Side-chain recognition between a minibinder and a Thermotogota repressor

The target is a transcriptional repressor from Thermotogota, or possibly one domain of it. Its site combines a β-strand, an adjoining helix and loop, and helices nearer the N-terminus. All structures and binding effects described here are computed, not measured.

Target sequence: MVNDLLRKELKTRKFRITAQRELIMKVFSDHFPNHMSIEEVYRNLLEKRSRISKATVYRTVELLSSLGLLRKIPIDEDIVRYELVSNETAGACLAVCTECGKTLRFSEPSLREITALIKKETGFEHLDTHLKVYGVCSDCLK

Starting binder, 66 residues: LRFEVTFTGLLTEREAREVARLALRFIDRRTRGRFDLAAAVIRLPPERARYFPWEVLIRARERPPQ

Here is the predicted structure of the unmutated complex.
């Protein structure tokens, strides 16, 4: 009961996106389906002559993530990236190089299968799944 | 070889625990027991997830050959 009320309130709050929040969401939309770091978002906004501070970018991206509009993707302990939440990014798969930190997106059908199984068994409609595989990229193997 | 699977969404703690149980079973079966699996139900701090604080993380590390 209480959890359902919280979910409704969160969905309602999506309609209160300010101009700054819309600007940042537009950056992610323009770069979809790529994920971005805070630094990359900030640099993109500087190129567009925005005067938003880096601290504001950080707070806004974290807020949008907490509202479910962006997905946080931890690459490693110190590196976090974000992407726009959409049907196309559902079940995201990333290969992470343990030597240089490079990331690559790939497709893994089993990720969709497990998501579908859990949705069928539980009735959840708002479940998102993310796979991260650790290895060494071809450039680092040279 | 190691990998991680993360489940996010509009999850209560109870729902996250159920997702973890189902995910462990599915991954173990699909990988034919070749991986040591660990599940965590994580409550994110308010600054990271004010409204949807529960995530499920499955970590997998390949078992050494017998």
């Amino acid at each position: 009961m209480v959890n359902d009320l919280l979910r409704k309130e969160l969905k309602t709050r999506k309609f209160r996106i300010t101009a700054q929040r819309e600007l940042i969401m537009k950056v992610f939309s323009d770069h979809f389906p790529n994920h971005m770091s805070i630094e990359e978002v900030y640099r993109n906004l500087l190129e567009k002559r925005s005067r938003i501070s880096k601290a504001t970018v950080y707070r806004t991206v974290e807020l949008l993530s907490s509202l479910g509009l962006l997905r946080k993707i931890p690459i490693d302990e110190d590196i976090v990236r974000y992407e726009l939440v959409s049907n196309e990014t559902a079940g995201a798969c990333l290969a992470v190089c343990t030597e240089c930190g490079k990331t690559l997106r790939f497709s893994e059908p089993s990720l969709r299968e497990i998501t579908a199984l859990i949705k069928k068994e539980t009735g959840f409609e708002h479940l998102d799944t993310h796979l991260k595989v650790y290895g060494v990229c071809s450039d680092c193997l040279k | 070889l190691r990998f991680e699977v993360t489940f996010t969404g509009l999850l209560t703690e109870r729902e996250a625990r159920e997702v973890a149980r189902l995910a462990l079973r599915f991954i173990d079966r699909r990988t034919r027991g070749r991986f040591d699996l660990a599940a965590a139900v994580i409550r994110l701090p308010p600054e990271r997830a004010r409204y949807f604080p529960w995530e499920v993380l499955i970590r997998a590390r390949e078992r050494p050959p017998q």

The binder's first strand pairs with target Asp128 to Tyr134, and its helix lies against target Ser110 to Phe124. Each step introduces mutations into the parent sequence, meaning the best binder so far, and is compared with it.

1. E4W is computed to be strongly unfavorable and is discarded. In the first strand, binder Glu4 makes backbone pairing and a salt bridge with target Lys132 and hydrogen-bonds to target Tyr134. The tryptophan variant yields no reliable complex, plausibly because a bulky, neutral ring cannot replace this charge pairing.

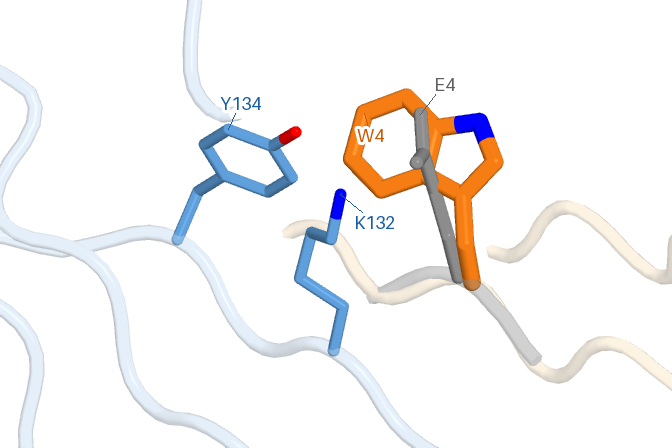
E4W near target Lys132 and Tyr134, with the old side chain gray, the new one orange and target residues blue. These views use one predicted model apiece and draw its polar contacts as dashes; a bond that most other predictions lack is treated as absent in the text.

2. E18R/L57Q gives stronger predicted binding and becomes the parent sequence. In the binder's helix, Arg18 keeps the glutamate's contact with target Thr122 and adds a hydrogen bond to the target Glu121 backbone. Binder position 57 makes no lasting contact either way. Binder Leu10 moves from target His126 to Phe124 and Leu127. The arginine's hydrogen bond may help, but neither mutation is tested alone.

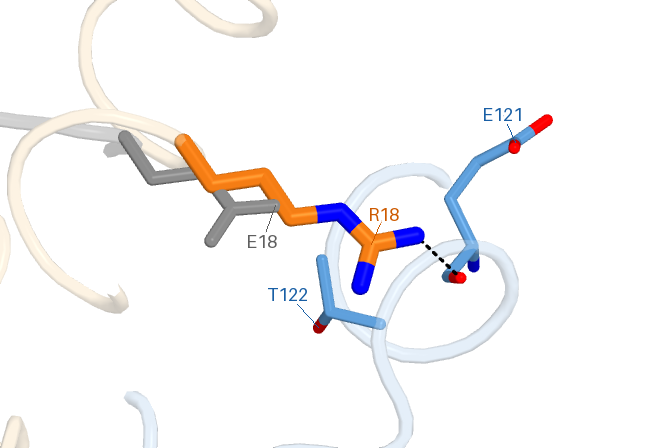
E18R beside target Glu121 and Thr122.

3. L11K has a positive predicted effect and is carried forward. Neither leucine nor lysine at this binder loop position holds a steady contact with the target, so the contacts leave the gain unexplained.

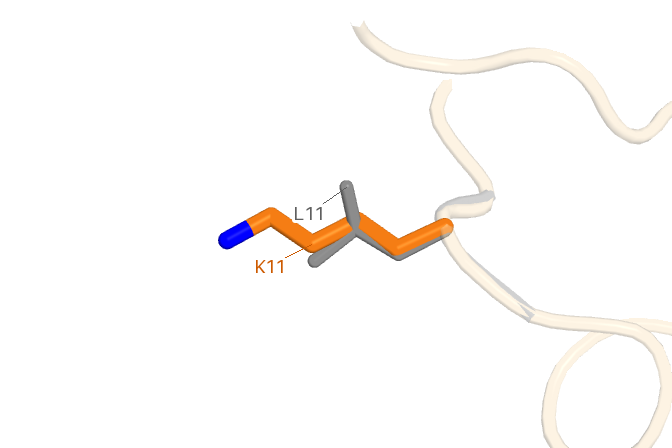
L11K, with the old binder overlaid on the new pose and no target residue near enough to draw.

4. F26L/A38E leaves predicted binding about the same and is not kept. Leu26 in the binder's helix meets target Ile114, Leu117 and Ile118 just as phenylalanine does, suggesting that this hydrophobic patch needs no aromatic ring. Binder position 38, in the second strand, stays out of contact.

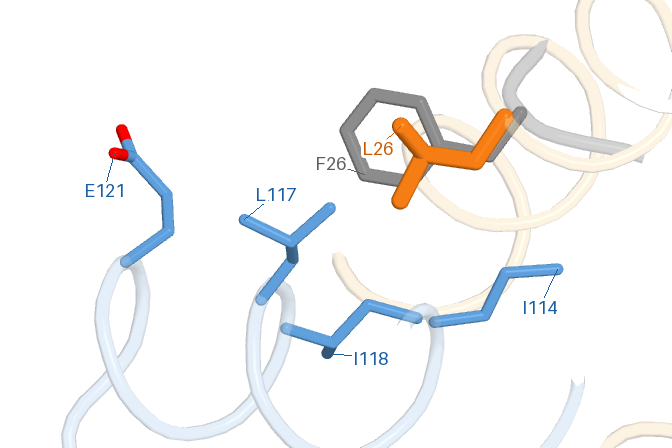
F26L with target Ile114, Leu117, Ile118 and Glu121.

5. A38E/R48Q is computed to be neutral, and the parent sequence stands. Binder Glu38 again finds no partner. In a binder loop, Arg48 has a backbone hydrogen bond to target Lys72, whereas Gln48 only grazes the target. Binder Lys11 gains a salt bridge with target Glu9 but nears the like-charged Arg13, and binder Arg50 gains backbone pairing with target Ser66. These changes may offset one another.

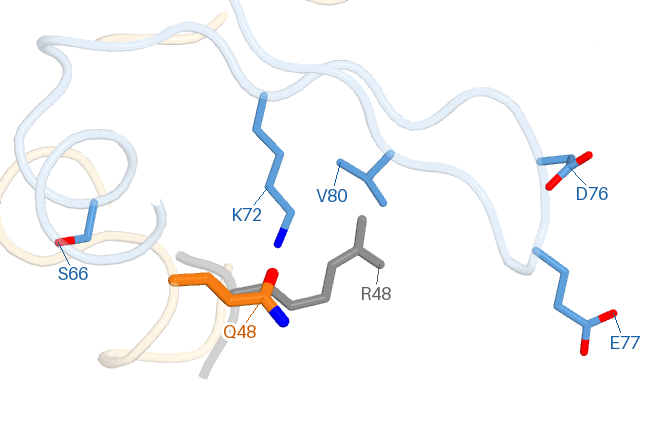
R48Q with target Ser66, Lys72, Asp76, Glu77 and Val80.

6. V5A/T8R weakens predicted binding and is dropped. In the binder's first strand, Arg8 preserves backbone pairing with target Asp128, while Ala5 loses valine's faint contacts with target Leu111 and Thr129. Binder Val19 and Phe26 lose target Leu127 and Ile118, respectively, although other contacts form. The helix may sit less well, but either mutation could be responsible.

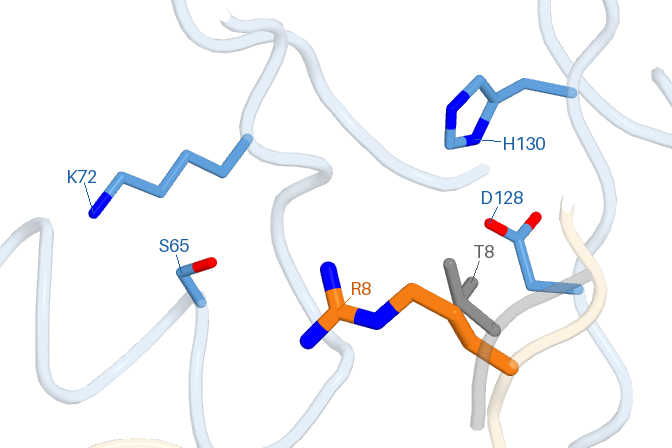
T8R with target Ser65, Lys72, Asp128 and His130.

7. R48Q alone has essentially no predicted effect and is not adopted here. The hydrogen bond to target Lys72 again disappears, while binder Lys11 reaches target Glu9 and binder Arg50 engages target Ser66 and Leu67. Arg48 therefore appears dispensable.

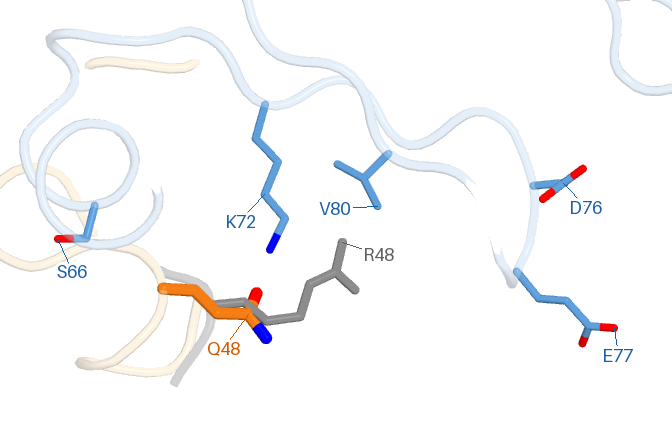
R48Q near target Ser66, Lys72, Asp76, Glu77 and Val80.

8. For T6Y/V19L the predicted effect is negative, so the parent sequence remains. Tyr6 in the binder's strand keeps backbone pairing with target His130 and adds side-chain contact with Pro74, His130 and Lys132. Leu19 in the binder's helix retains target Ile118, Phe124 and Leu127, but binder Leu22 loses Ile118. The added bulk may disturb a close fit.

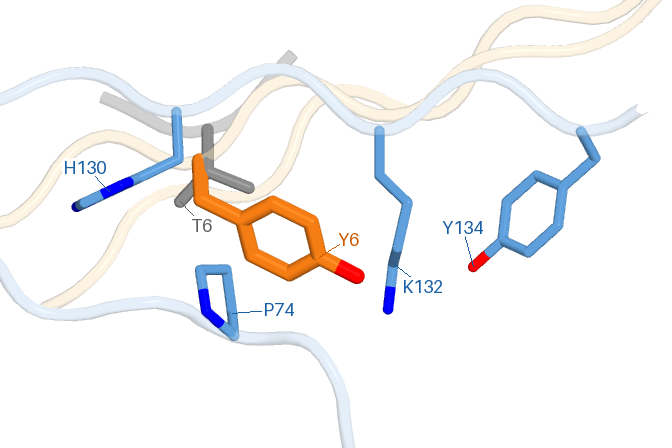
T6Y with target Pro74, His130, Lys132 and Tyr134.

9. G9A is computed to be unfavorable and is rejected. Binder Gly9, in the loop after the first strand, brushes target His126 and Leu127, and alanine brushes only His126. Binder Val19 also loses Leu127, although binder Tyr51 and Phe52 gain contacts. The loop may need glycine's small size or backbone freedom.

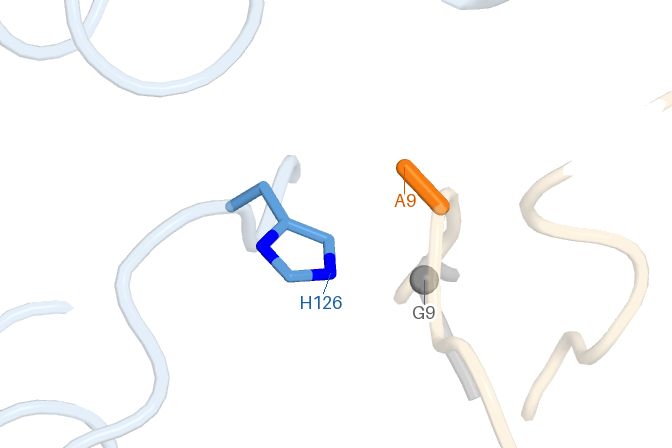
G9A beside target His126.

10. Predicted binding hardly changes with F26L/R29E, which is set aside. Binder Leu26 again covers target Ile114, Leu117 and Ile118, and neither charge at binder helix position 29 finds a stable partner. Binder Arg30 loses its hydrogen bond to target Ser110 at no evident cost.

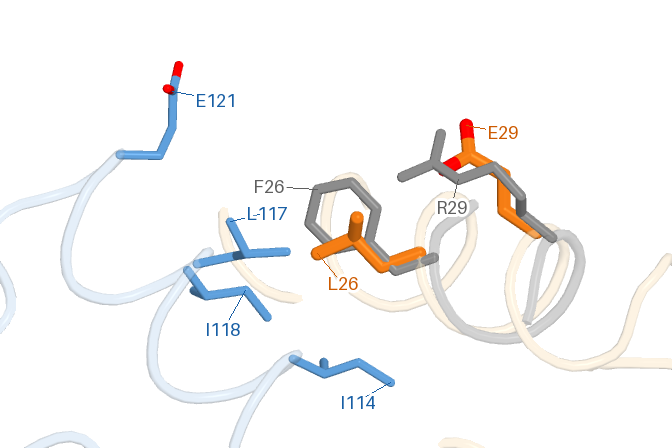
F26L/R29E with target Ile114, Leu117, Ile118 and Glu121.

11. R2N/R48Q/A60G is computed to be favorable and becomes the parent sequence. Binder Asn2 keeps backbone pairing with target Tyr134, while side-chain contact with that ring passes from position 2 to binder Leu1. Gln48 again accompanies binder Lys11 reaching target Glu9 and binder Arg50 pairing with target Ser66. Position 60, in the binder's third strand, remains out of contact. Because R48Q alone is neutral, the gain probably involves at least one of the other mutations.

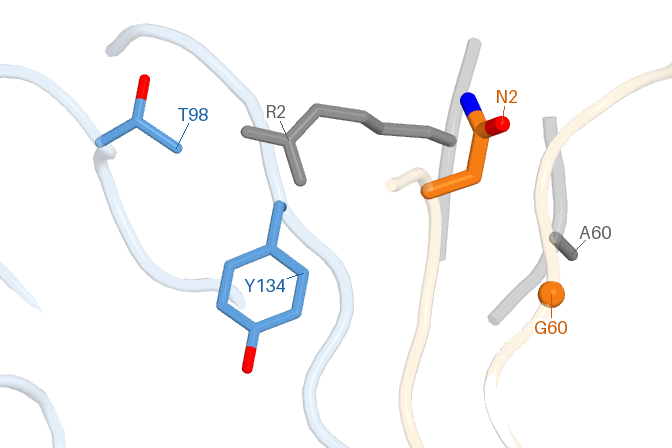
R2N and A60G with target Thr98 and Tyr134.

12. With F26H/I27M/Y51K, predicted binding is weaker, and the set is discarded. Binder His26 keeps the hydrophobic contacts and adds a hydrogen bond to target Glu121. Binder Met27, like isoleucine, only skims target Ile114. In a binder loop, Tyr51 rests against target Leu10, Arg13 and Leu67, whereas Lys51 holds no contact. Loss of the ring is a plausible cause, though not an isolated one.

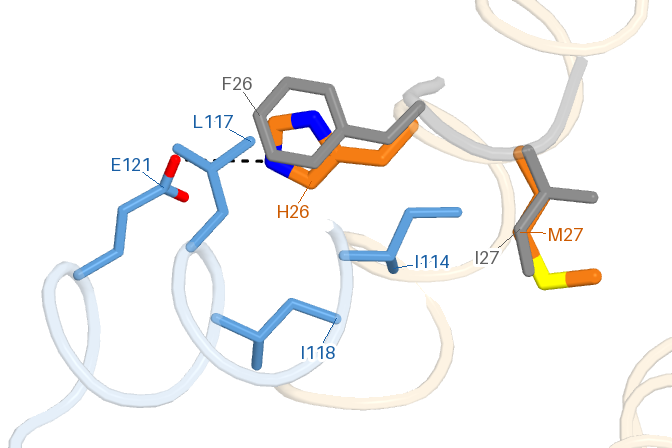
F26H and I27M with target Ile114, Leu117, Ile118 and Glu121.

13. K11P/R30I has a negative predicted effect and is not retained. Binder Pro11 trades the salt bridge with target Glu9 for contact with Phe124. In the binder's helix, Ile30 still touches target Ser110 and Ile114 but cannot make arginine's hydrogen bond to Ser110 or salt bridge with Glu113. Binder Val19 also loses target Phe124 and Leu127. Lost charge pairing or a stiffer loop could account for the result.

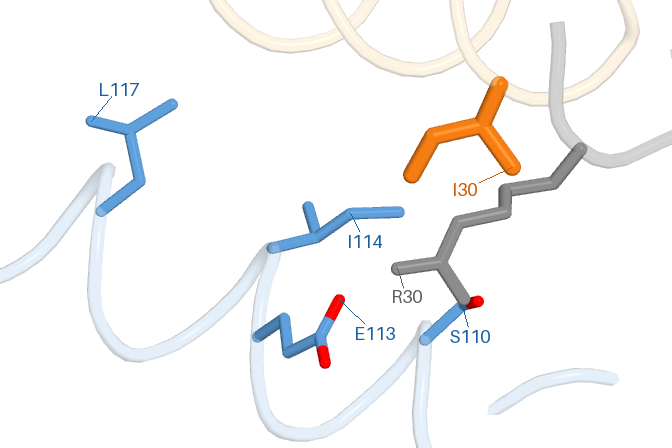
R30I with target Ser110, Glu113, Ile114 and Leu117.

14. F3Y/G9I/V19A makes predicted binding much weaker and is abandoned. Binder Tyr3 keeps phenylalanine's contacts with target Leu131 and Val133. Binder Ile9 presses against target Gly68, His126 and Asp128, while binder Ala19 gives up most of valine's contact with target Ile118, Phe124 and Leu127. A crowded loop, consistent with G9A, and an underfilled hydrophobic patch may both contribute.

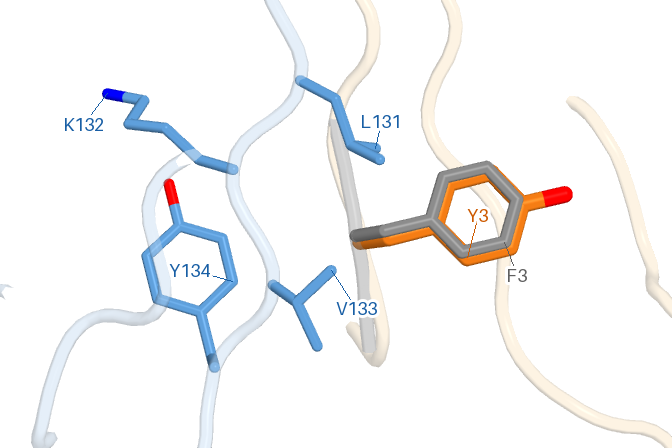
F3Y with target Leu131, Lys132, Val133 and Tyr134.

15. E47L/R50H has a positive predicted effect and is carried forward. In the binder loop, Leu47 loses glutamate's slight contact with target Ser66. His50 lies against Ser66 without arginine's backbone pairing or Leu67 contact. Binder Tyr51 now also reaches target Leu6 and Glu9, hydrogen-bonding to the latter. The gain may thus be indirect, through better seating of the tyrosine.

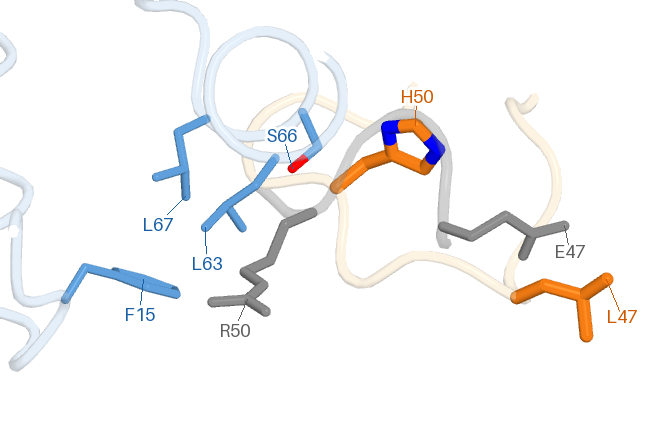
R50H and E47L with target Phe15, Leu63, Ser66 and Leu67.

16. K11R/F26Y is computed to be unfavorable, and the parent sequence is unchanged. Binder Arg11 lacks lysine's salt bridge with target Glu9, and binder Tyr51 loses target Leu6 and Glu9. Binder Tyr26 keeps the hydrophobic contacts and, like histidine, hydrogen-bonds to target Glu121. In neither combination does that bond appear to outweigh the losses.

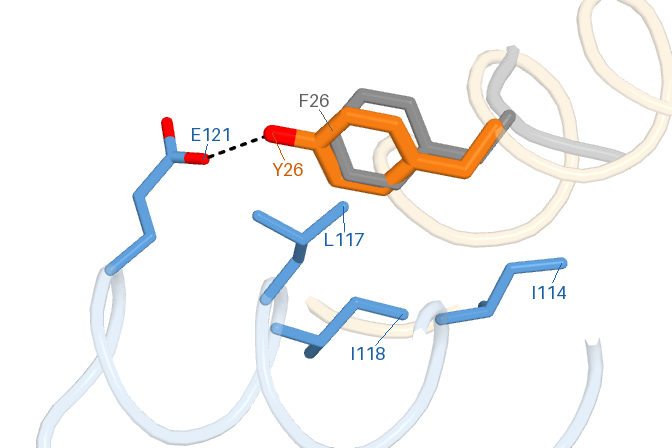
F26Y with target Ile114, Leu117, Ile118 and Glu121.

17. I27M/Y51N weakens predicted binding and is dropped. Binder Met27 again only skims target Ile114. Binder Tyr51 nestles among target Leu6, Glu9, Leu10, Arg13, Phe15 and Leu67, with hydrogen bonds to Glu9, Arg13 and the Ser66 backbone, and Asn51 keeps none of this. The tyrosine's loss is the likely cause, although both of its replacements come with I27M.

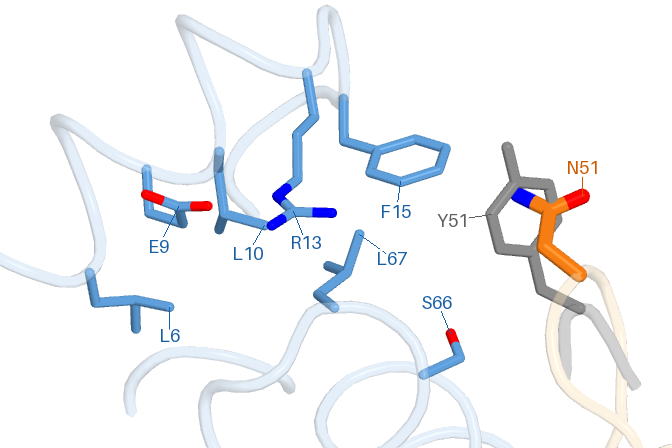
Y51N with target Leu6, Glu9, Leu10, Arg13, Phe15, Ser66 and Leu67.

The best design is that of step 15, carrying R2N/L11K/E18R/E47L/R48Q/R50H/L57Q/A60G. Its interface is modelled with confidence, and its predicted binding is much stronger than the starting binder's.

Final binder: LNFEVTFTGLKTEREARRVARLALRFIDRRTRGRFDLAAAVIRLPPLQAHYFPWEVQIRGRERPPQ

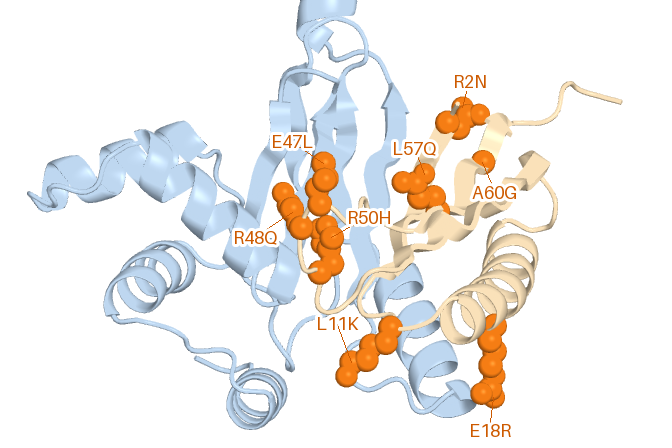
The final complex, with the target pale blue, the binder pale orange and side chains that differ from the start as orange spheres.

The predictions favor a binder that pairs with the target strand through positions 2, 4, 6 and 8, with acidic Glu4 facing target Lys132 and flexible Gly9 following the strand. They favor nonpolar side chains at binder positions 3, 7, 10, 19, 22 and 26, covering target Ile114, Leu117, Ile118, Phe124, Leu127, Leu131 and Val133. Valine suits position 19, and either phenylalanine or leucine serves at 26.

Around this core, the favored models place binder Arg18 at the target Glu121 backbone, Arg30 at target Glu113 and Lys11 near target Glu9. Binder Tyr51 supplies both a ring and hydrogen bonds to the target's N-terminal region, with binder Phe52 alongside.

The predictions argue most directly against tryptophan at binder position 4 and a side chain at 9. On evidence from combined mutations only, they also discourage resizing Val19, placing polar rings at 26, and replacing Arg30 or Tyr51.